# Designing a nanobody against CutA

The target is the bacterial divalent-cation tolerance protein CutA: MKFLFVYVTCKDRAEALNVGRAVVEARLAACANIIDGMDSIYWWQGELQVEKEAILIMKSRRDLFAELTAKVKSVHSYQVPCVVALPIEAGNEDYLNWLMAETKAIDMTK

The starting binder is a 114-residue nanobody: QVQLQESGGGLVQAGGSLRLSCAASGSDSGFEYMGWYRQAPGKQREFVAISDDDDTYYAGSVKGRFTISRDNAKNTVYLQMNSLEPEDTAVYYCNVGVDEEGYWGQGTQVTVSA

Here is the predicted structure of the unmutated complex.
């Protein structure tokens, strides 16, 4: 099983909490961590933006990532939300076992 | 197309042992992970064990009693179940994954009598 450190940017802390709650309640991630107070710099429609944002971090599985992304998009205010993942190269055994236990089984679709 | 064939279920007394097998076919690239979930009557399907290369993961309720192993040459995963308890009674499902897609076997019944 490949585990994922999922990185999502949100407009503010309230959105990060709302998105994180929706994903964890659906058992698409085992946990969500919210960090407020990020400054973001990016190009949008030909103009350089400087905005305040919040960081949402979730720990999940590769085989749930498509469903996780769909859930984020369904509740996120952005048209093009940042939903990216890094592989968790290593973790303590008890934590990764907990991560498996607290996330849903993939759907029984053939 | 991916196909899974489970075997090795049955009825056993508490304290006994069973060995489940799941043979997988239909992926040219093999499978990234192979493992087992189980579903007891009236409960949701729950994680049991998963093998990915040299890594193994276990549910807390089975750790130390169950051992997962894998034969990549045969695309077959095994679950050795020792010290079985009545609470282990469930349908056990083989689960395999490749290319961010997952697949399920038909299930095999394990019944542990007191």
């Amino acid at each position: 099983m490949k585990f994922l450190f999922v990185y999502v940017t949100c407009k503010d802390r309230a959105e990060a909490l709302n998105v994180g709650r929706a994903v964890v309640e659906a058992r698409l991630a085992a946990c969500a961590n919210i960090i407020d107070g990020m400054d973001s710099i990016y190009w949008w429609q030909g103009e350089l933006q400087v905005e305040k944002e919040a960081i949402l971090i979730m720990k999940s599985r590769r085989d749930l990532f498509a469903e996780l992304t769909a859930k984020v998009k369904s509740v996120h205010s952005y048209q093009v939300p940042c939903v990216v993942a890094l592989p968790i190269e290593a973790g303590n055994e008890d934590y990764l076992n907990w991560l498996m236990a607290e996330t849903k089984a993939i759907d029984m679709t053939k | 197309q991916v196909q899974l064939q489970e075997s090795g279920g049955g009825l056993v007394q508490a304290g006994g042992s069973l060995r489940l097998s799941c043979a997988a076919s239909g992926s040219d690239s093999g499978f990234e992970y192979m493992g087992w979930y189980r579903q007891a009557p009236g409960k949701q399907r729950e994680f049991v064990a998963i093998s990915d290369d040299d890594d193994t993961y276990y549910a807390g309720s089975v750790k130390g009693r169950f051992t997962i192993s894998r034969d990549n040459a045969k695309n077959t995963v095994y679950l050795q179940m020792n010290s079985l308890e009545p609470e282990d009674t469930a349908v056990y499902y083989c689960n395999v994954g490749v290319d961010e897609e997952g697949y399920w076997g038909q299930g095999t019944q394990v019944t542990v009598s007191a």

Numbering runs sequentially along each chain, rather than by an antibody scheme. The site on the target spans its N-terminus (Met1 to Phe3), Arg61 to Asp63, a helix including Glu93 to Ala101, and the loop from Ala105 to Thr109. The nanobody meets it with both CDR loops and framework. Every structure and outcome here is computed, and none rests on a binding measurement.

Each candidate is made from, and compared with, the best design so far, initially the starting binder. Substitutions are always in the binder.

1. Tyr33→Gln and Asp52→Gln alter CDR1 and CDR2. Both original residues pack against target Met1. Tyr33 also hydrogen-bonds to target Asp63, while Asp52 bonds to the Met1 backbone and forms a salt bridge with target Lys2. The candidate is predicted to bind more weakly. The glutamines keep these hydrogen bonds, but the ring's packing and the salt bridge disappear, as do framework contacts with target Arg61 and Met108. Hydrogen bonds alone seem insufficient here.

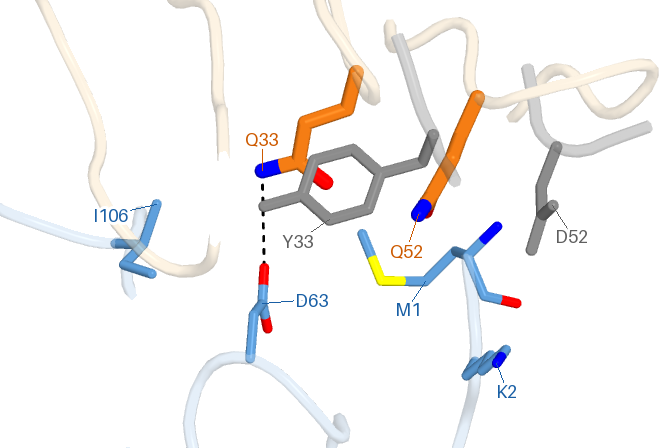
Tyr33→Gln and Asp52→Gln near target Met1, Lys2 and Asp63, with old side chains gray, new ones orange and target residues blue. Each close-up shows one of several predicted models, with close polar atoms joined by dashes; the discussion ignores those that don't recur across predictions.

2. Tyr57→Arg replaces a CDR2 ring lying against target Phe3 and Leu96, and Tyr103→Arg a CDR3 ring that grazes target Ile106. The pair is predicted to be severely damaging. No reliable complex emerges, so new contacts cannot be read, but a charge plausibly suits the hydrophobic patch at Phe3 poorly.

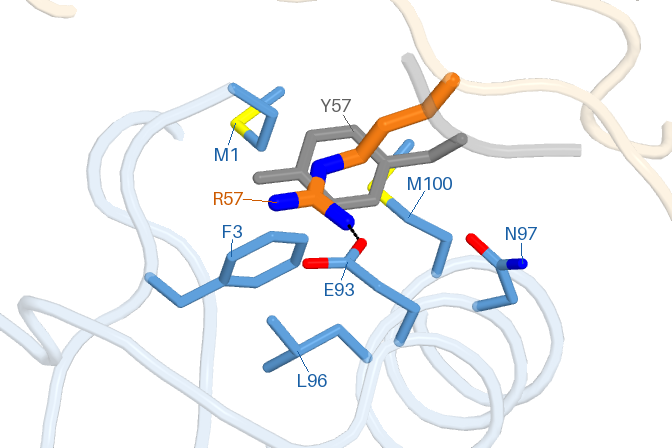
Tyr57→Arg beside target Phe3, Leu96 and Met100.

3. Tyr33→Arg changes the ring contacting target Met1 and Asp63, while Gly102→Ser changes a CDR3 residue brushing target Ile106 and Thr109. This is a poorer predicted binder. Arg33 hardly reaches Met1 and forms no salt bridge with Asp63, and Ser102 adds no firm contact. Lost ring packing is a likely cost.

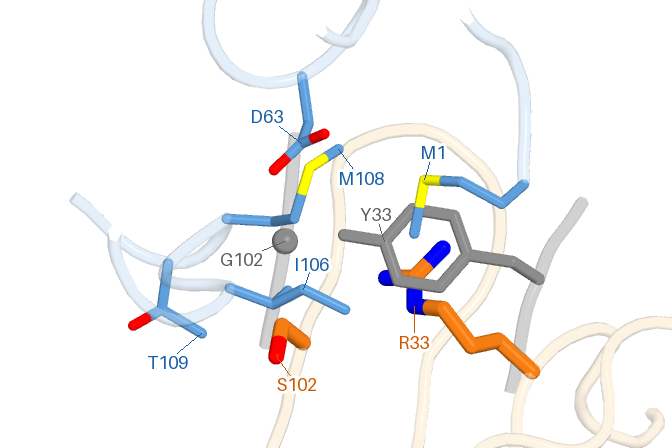
Tyr33→Arg and Gly102→Ser with target Met1, Asp63 and Ile106.

4. Ile50→Phe enlarges a CDR2 residue resting on target Met1, and Asn95→Trp a CDR3 residue just touching target Ile106. Weaker binding is predicted. Phe50 adds target Met100 and Trp95 packs against target Ala105 and Ile106, but binder Tyr33 loses its hold on Met1 and Asp63. The large rings may crowd out an established contact.

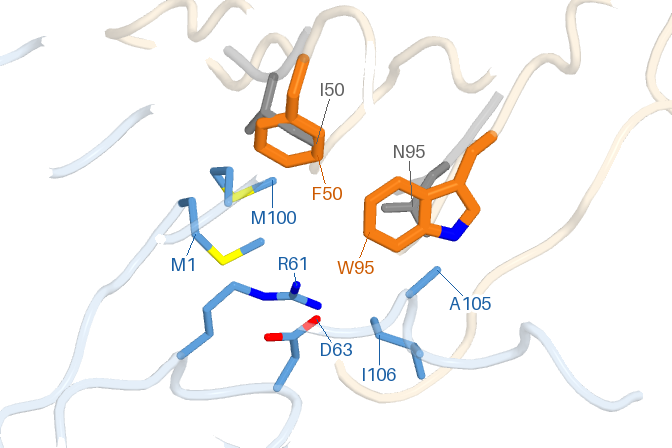
Ile50→Phe and Asn95→Trp among target Met1, Met100, Ala105 and Ile106.

5. Asp53→Gly and Asp54→Glu in CDR2 accompany Gly97→Leu in CDR3. Of the original residues, only Asp53 reaches the target, brushing Lys2. The set is predicted to be tolerated, with essentially no change, and is not kept. Leu97 only skims target Asp63 and Ile106, and the other two make no stable contact, which may explain the small effect.

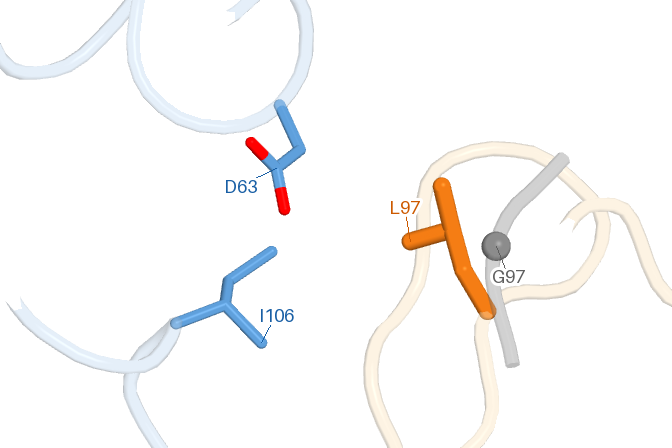
Gly97→Leu near target Asp63 and Ile106.

6. Asp52→Ser alters the residue holding target Met1 and Lys2, and Asn95→Val the one grazing target Ile106. The candidate is predicted to bind more tightly and becomes the best design so far. Ser52 gives up the salt bridge but keeps the packing and backbone hydrogen bond at Met1. Val95 packs against Ile106, joined by binder Tyr33 and Tyr37, although Tyr33 loses its bond to target Asp63. Compact side chains may let this hydrophobic cluster close, but neither substitution is tested alone.

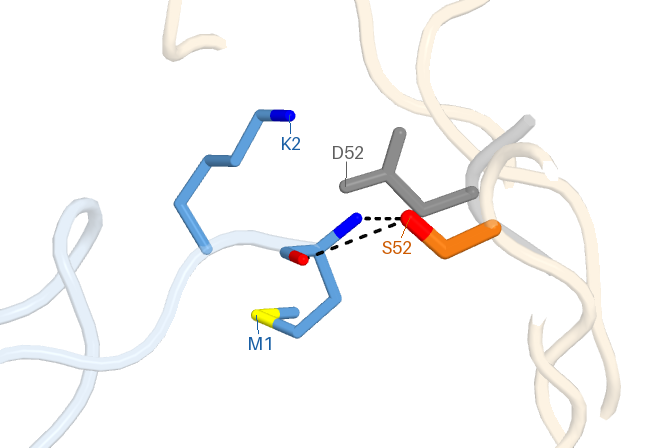
Asp52→Ser beside target Met1 and Lys2.

7. Tyr33→Ser removes a ring now touching target Met1 and Ile106. It comes with Tyr58→Arg in CDR2, where the binder backbone hydrogen-bonds to target Asn97. The result is a much poorer predicted binder. Arg58 preserves the backbone bond, but Ser33 makes no lasting contact and binder Ile50 leaves Met1. Serine is probably too short to replace the ring.

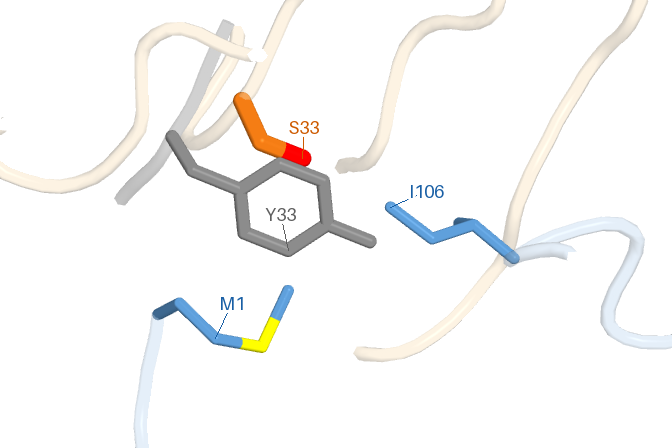
Tyr33→Ser with target Met1 and Ile106.

8. Tyr33→Asn changes the same ring on target Met1 and Ile106, and Gly102→Asp a residue now hydrogen-bonded through its backbone to target Thr109. Binding is predicted to be far weaker, and the model finds no dependable placement. Lost packing could contribute, as could a new negative charge near target Asp107.

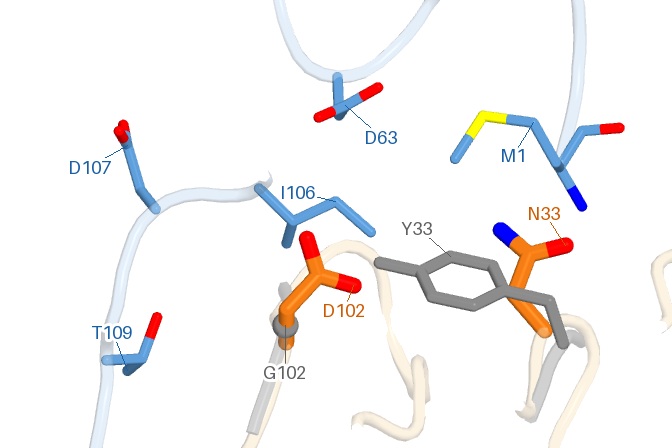
Tyr33→Asn and Gly102→Asp overlaid on the earlier design's pose, with target Met1, Ile106, Asp107 and Thr109.

9. Tyr33→Asn, again at target Met1 and Ile106, is paired with Tyr57→Phe, at target Phe3 and Leu96. The combination is predicted to be highly damaging. Phe57 keeps its partners and adds Met1, which Asn33 also contacts. However, position 33 and binder Tyr37 lose Ile106, and binder Ile50 loses Met1. Loosened packing is a plausible cause, though the missing hydroxyl at 57 may also matter.

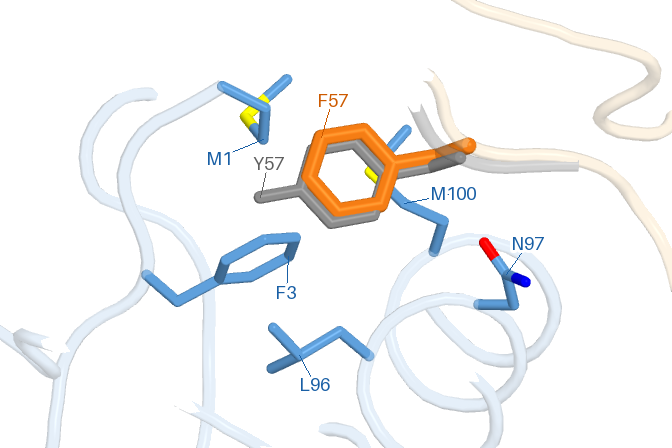
Tyr57→Phe against target Met1, Phe3 and Leu96.

10. Tyr33→Val and Tyr57→Ile put branched side chains in place of the rings on target Met1 and Ile106 and on target Phe3 and Leu96. This candidate is predicted to bind much more weakly. Its docking is uncertain, but the outcome suggests that hydrophobicity cannot replace a ring's reach and flat face.

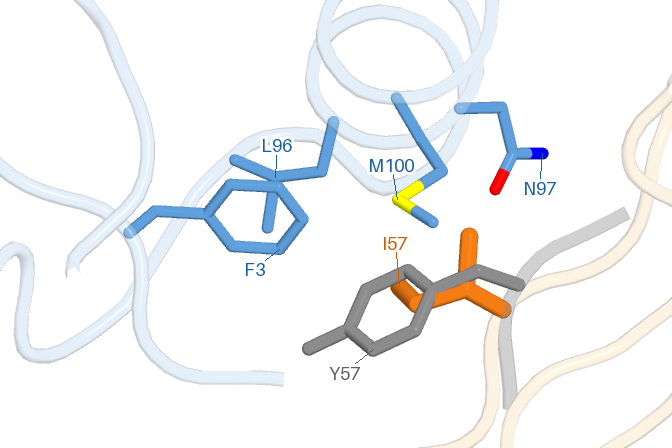
Tyr57→Ile near target Phe3 and Leu96.

11. Ile50→Leu, Glu100→Asp and Tyr103→Lys change residues that respectively pack against target Met1, pack against target Arg62 and skim target Thr109. Together they are predicted to be advantageous, giving a new best design so far. Leu50 spans target Met1 and Met100, Asp100 lies against target Asp63, and Lys103 has no persistent contact. Leucine may fit between the methionines without phenylalanine's bulk, but the contacts do not settle which substitution helps.

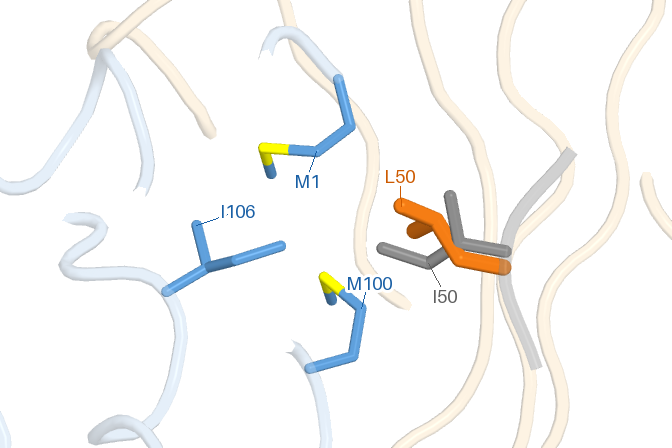
Ile50→Leu with target Met1, Met100 and Ile106.

12. Ser52→Tyr enlarges the residue bonded to the target Met1 backbone, and Gly102→Ser changes one now grazing target Met108. Predicted binding weakens. Ser102 gains a hydrogen bond to the target Asp107 backbone, but Tyr52 packs against Met1 without bonding to it, and binder Glu32 and Tyr33 lose their Met1 contacts. A ring at 52 may displace its neighbors.

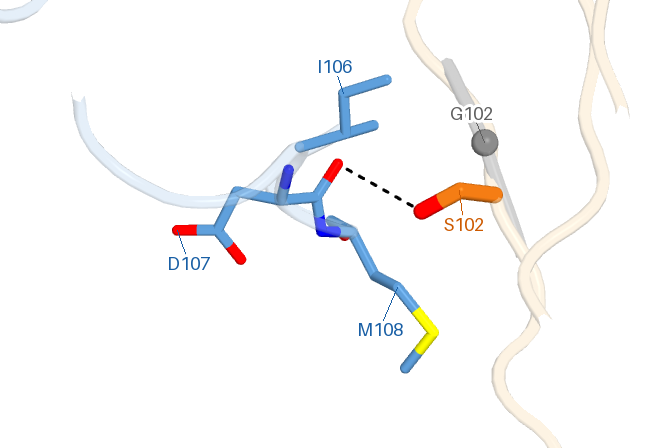
Gly102→Ser beside target Ile106, Asp107 and Met108.

13. Tyr57→Val shortens the side chain on target Phe3 and Leu96, while Lys103→Met changes one with no regular partner. This is a far poorer predicted binder, with no trustworthy bound arrangement. Since position 103 contributes little contact, loss of the ring is the likelier cause.

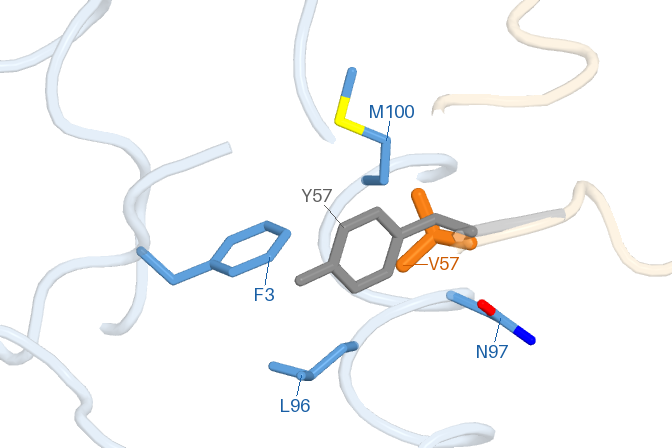
Tyr57→Val near target Phe3, Leu96 and Met100.

14. Gly97→Tyr and Val98→Leu alter CDR3 residues that make no consistent target contact. Tighter binding is predicted, and this becomes the best design so far. Tyr97 packs against target Asp63 and Ile106, while Leu98 stays clear. Binder Tyr33 trades Ile106 for a hydrogen bond to Asp63, and binder Tyr57 extends to target Met1 and Met100. The new ring probably covers surface that leucine at 97 only skimmed, although Leu98 could act indirectly.

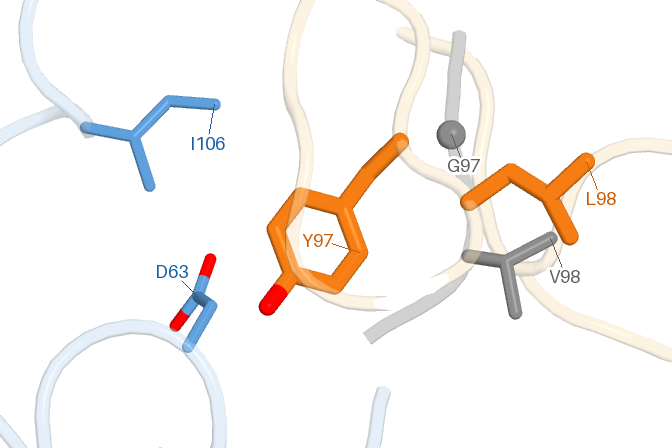
Gly97→Tyr and Val98→Leu with target Asp63 and Ile106.

15. Tyr97→Asn, Gly102→Tyr and Lys103→Asp all fall in CDR3. Tyr97 rests on target Asp63 and Ile106, Gly102 brushes target Ile106 and Thr109, and Lys103 has no steady partner. The set is predicted to be very damaging. The binder cannot be placed reliably, so lost packing at 97 and crowding at 102 remain conjectures.

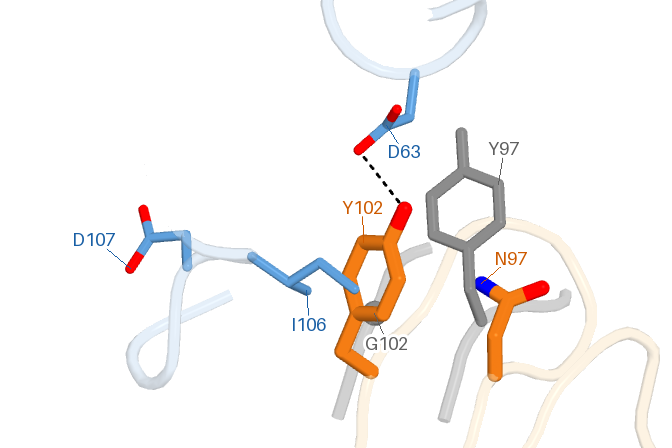
Tyr97→Asn and Gly102→Tyr near target Asp63, Ile106 and Asp107.

16. Glu32→Gly removes a CDR1 side chain lying against target Lys2, and Ser52→Lys replaces the hydrogen-bond partner of target Met1. The candidate is predicted to bind far more weakly, and no convincing complex forms in the model. Removing an acid and adding a base may be unfavorable beside the positively charged Lys2 and N-terminus.

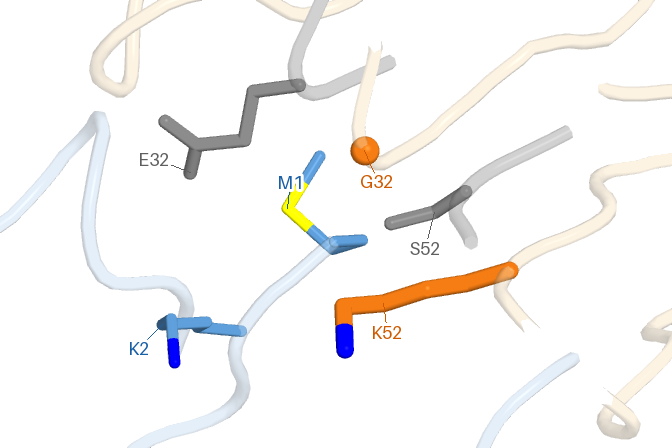
Glu32→Gly and Ser52→Lys beside target Met1 and Lys2.

The best design overall is candidate 14, a far better predicted binder than the start, with a confidently modelled interface. It carries Ile50→Leu, Asp52→Ser, Asn95→Val, Gly97→Tyr, Val98→Leu, Glu100→Asp and Tyr103→Lys.

Its sequence is: QVQLQESGGGLVQAGGSLRLSCAASGSDSGFEYMGWYRQAPGKQREFVALSSDDDTYYAGSVKGRFTISRDNAKNTVYLQMNSLEPEDTAVYYCVVYLDDEGKWGQGTQVTVSA

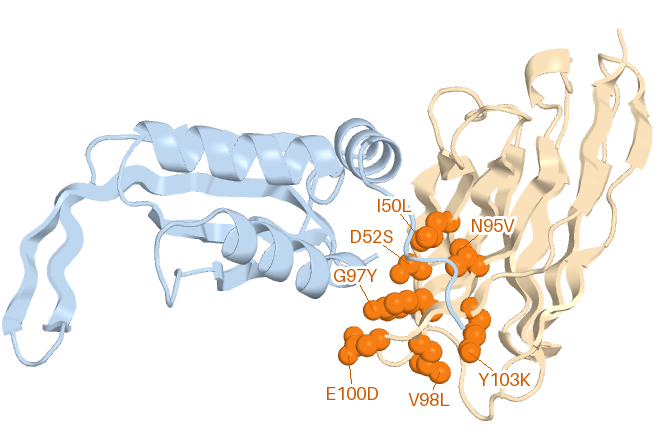
The final complex, with the target pale blue, the binder pale orange and side chains that differ from the start as orange spheres.

Because substitutions come in groups, preferences at single positions are inferences. The predictions favor tyrosines at binder positions 33, 57 and 97, covering target Met1 and Asp63, the Phe3, Leu96 and Met100 patch, and Ile106. Around these rings they favor modest side chains: Leu50 against Met1, Ser52 bonded to its backbone, and Val95 against Ile106.

The favored design also keeps framework packing, with binder Phe47 on target Met100 and Ala101, and binder Tyr37, Arg45 and Trp104 along the target's Ala105 to Met108 loop. Binder Tyr58 bonds through its backbone to target Asn97. Salt bridges link binder Lys63 to target Glu93 and Asp94, and binder Asp100 to target Arg62.

The predictions argue against replacing binder Tyr33, Tyr57 or Gly102, against long or bulky residues at 52, and against placing large rings at both 50 and 95. Added contacts appear to help most when they leave the existing hold on target Met1 and Ile106 intact.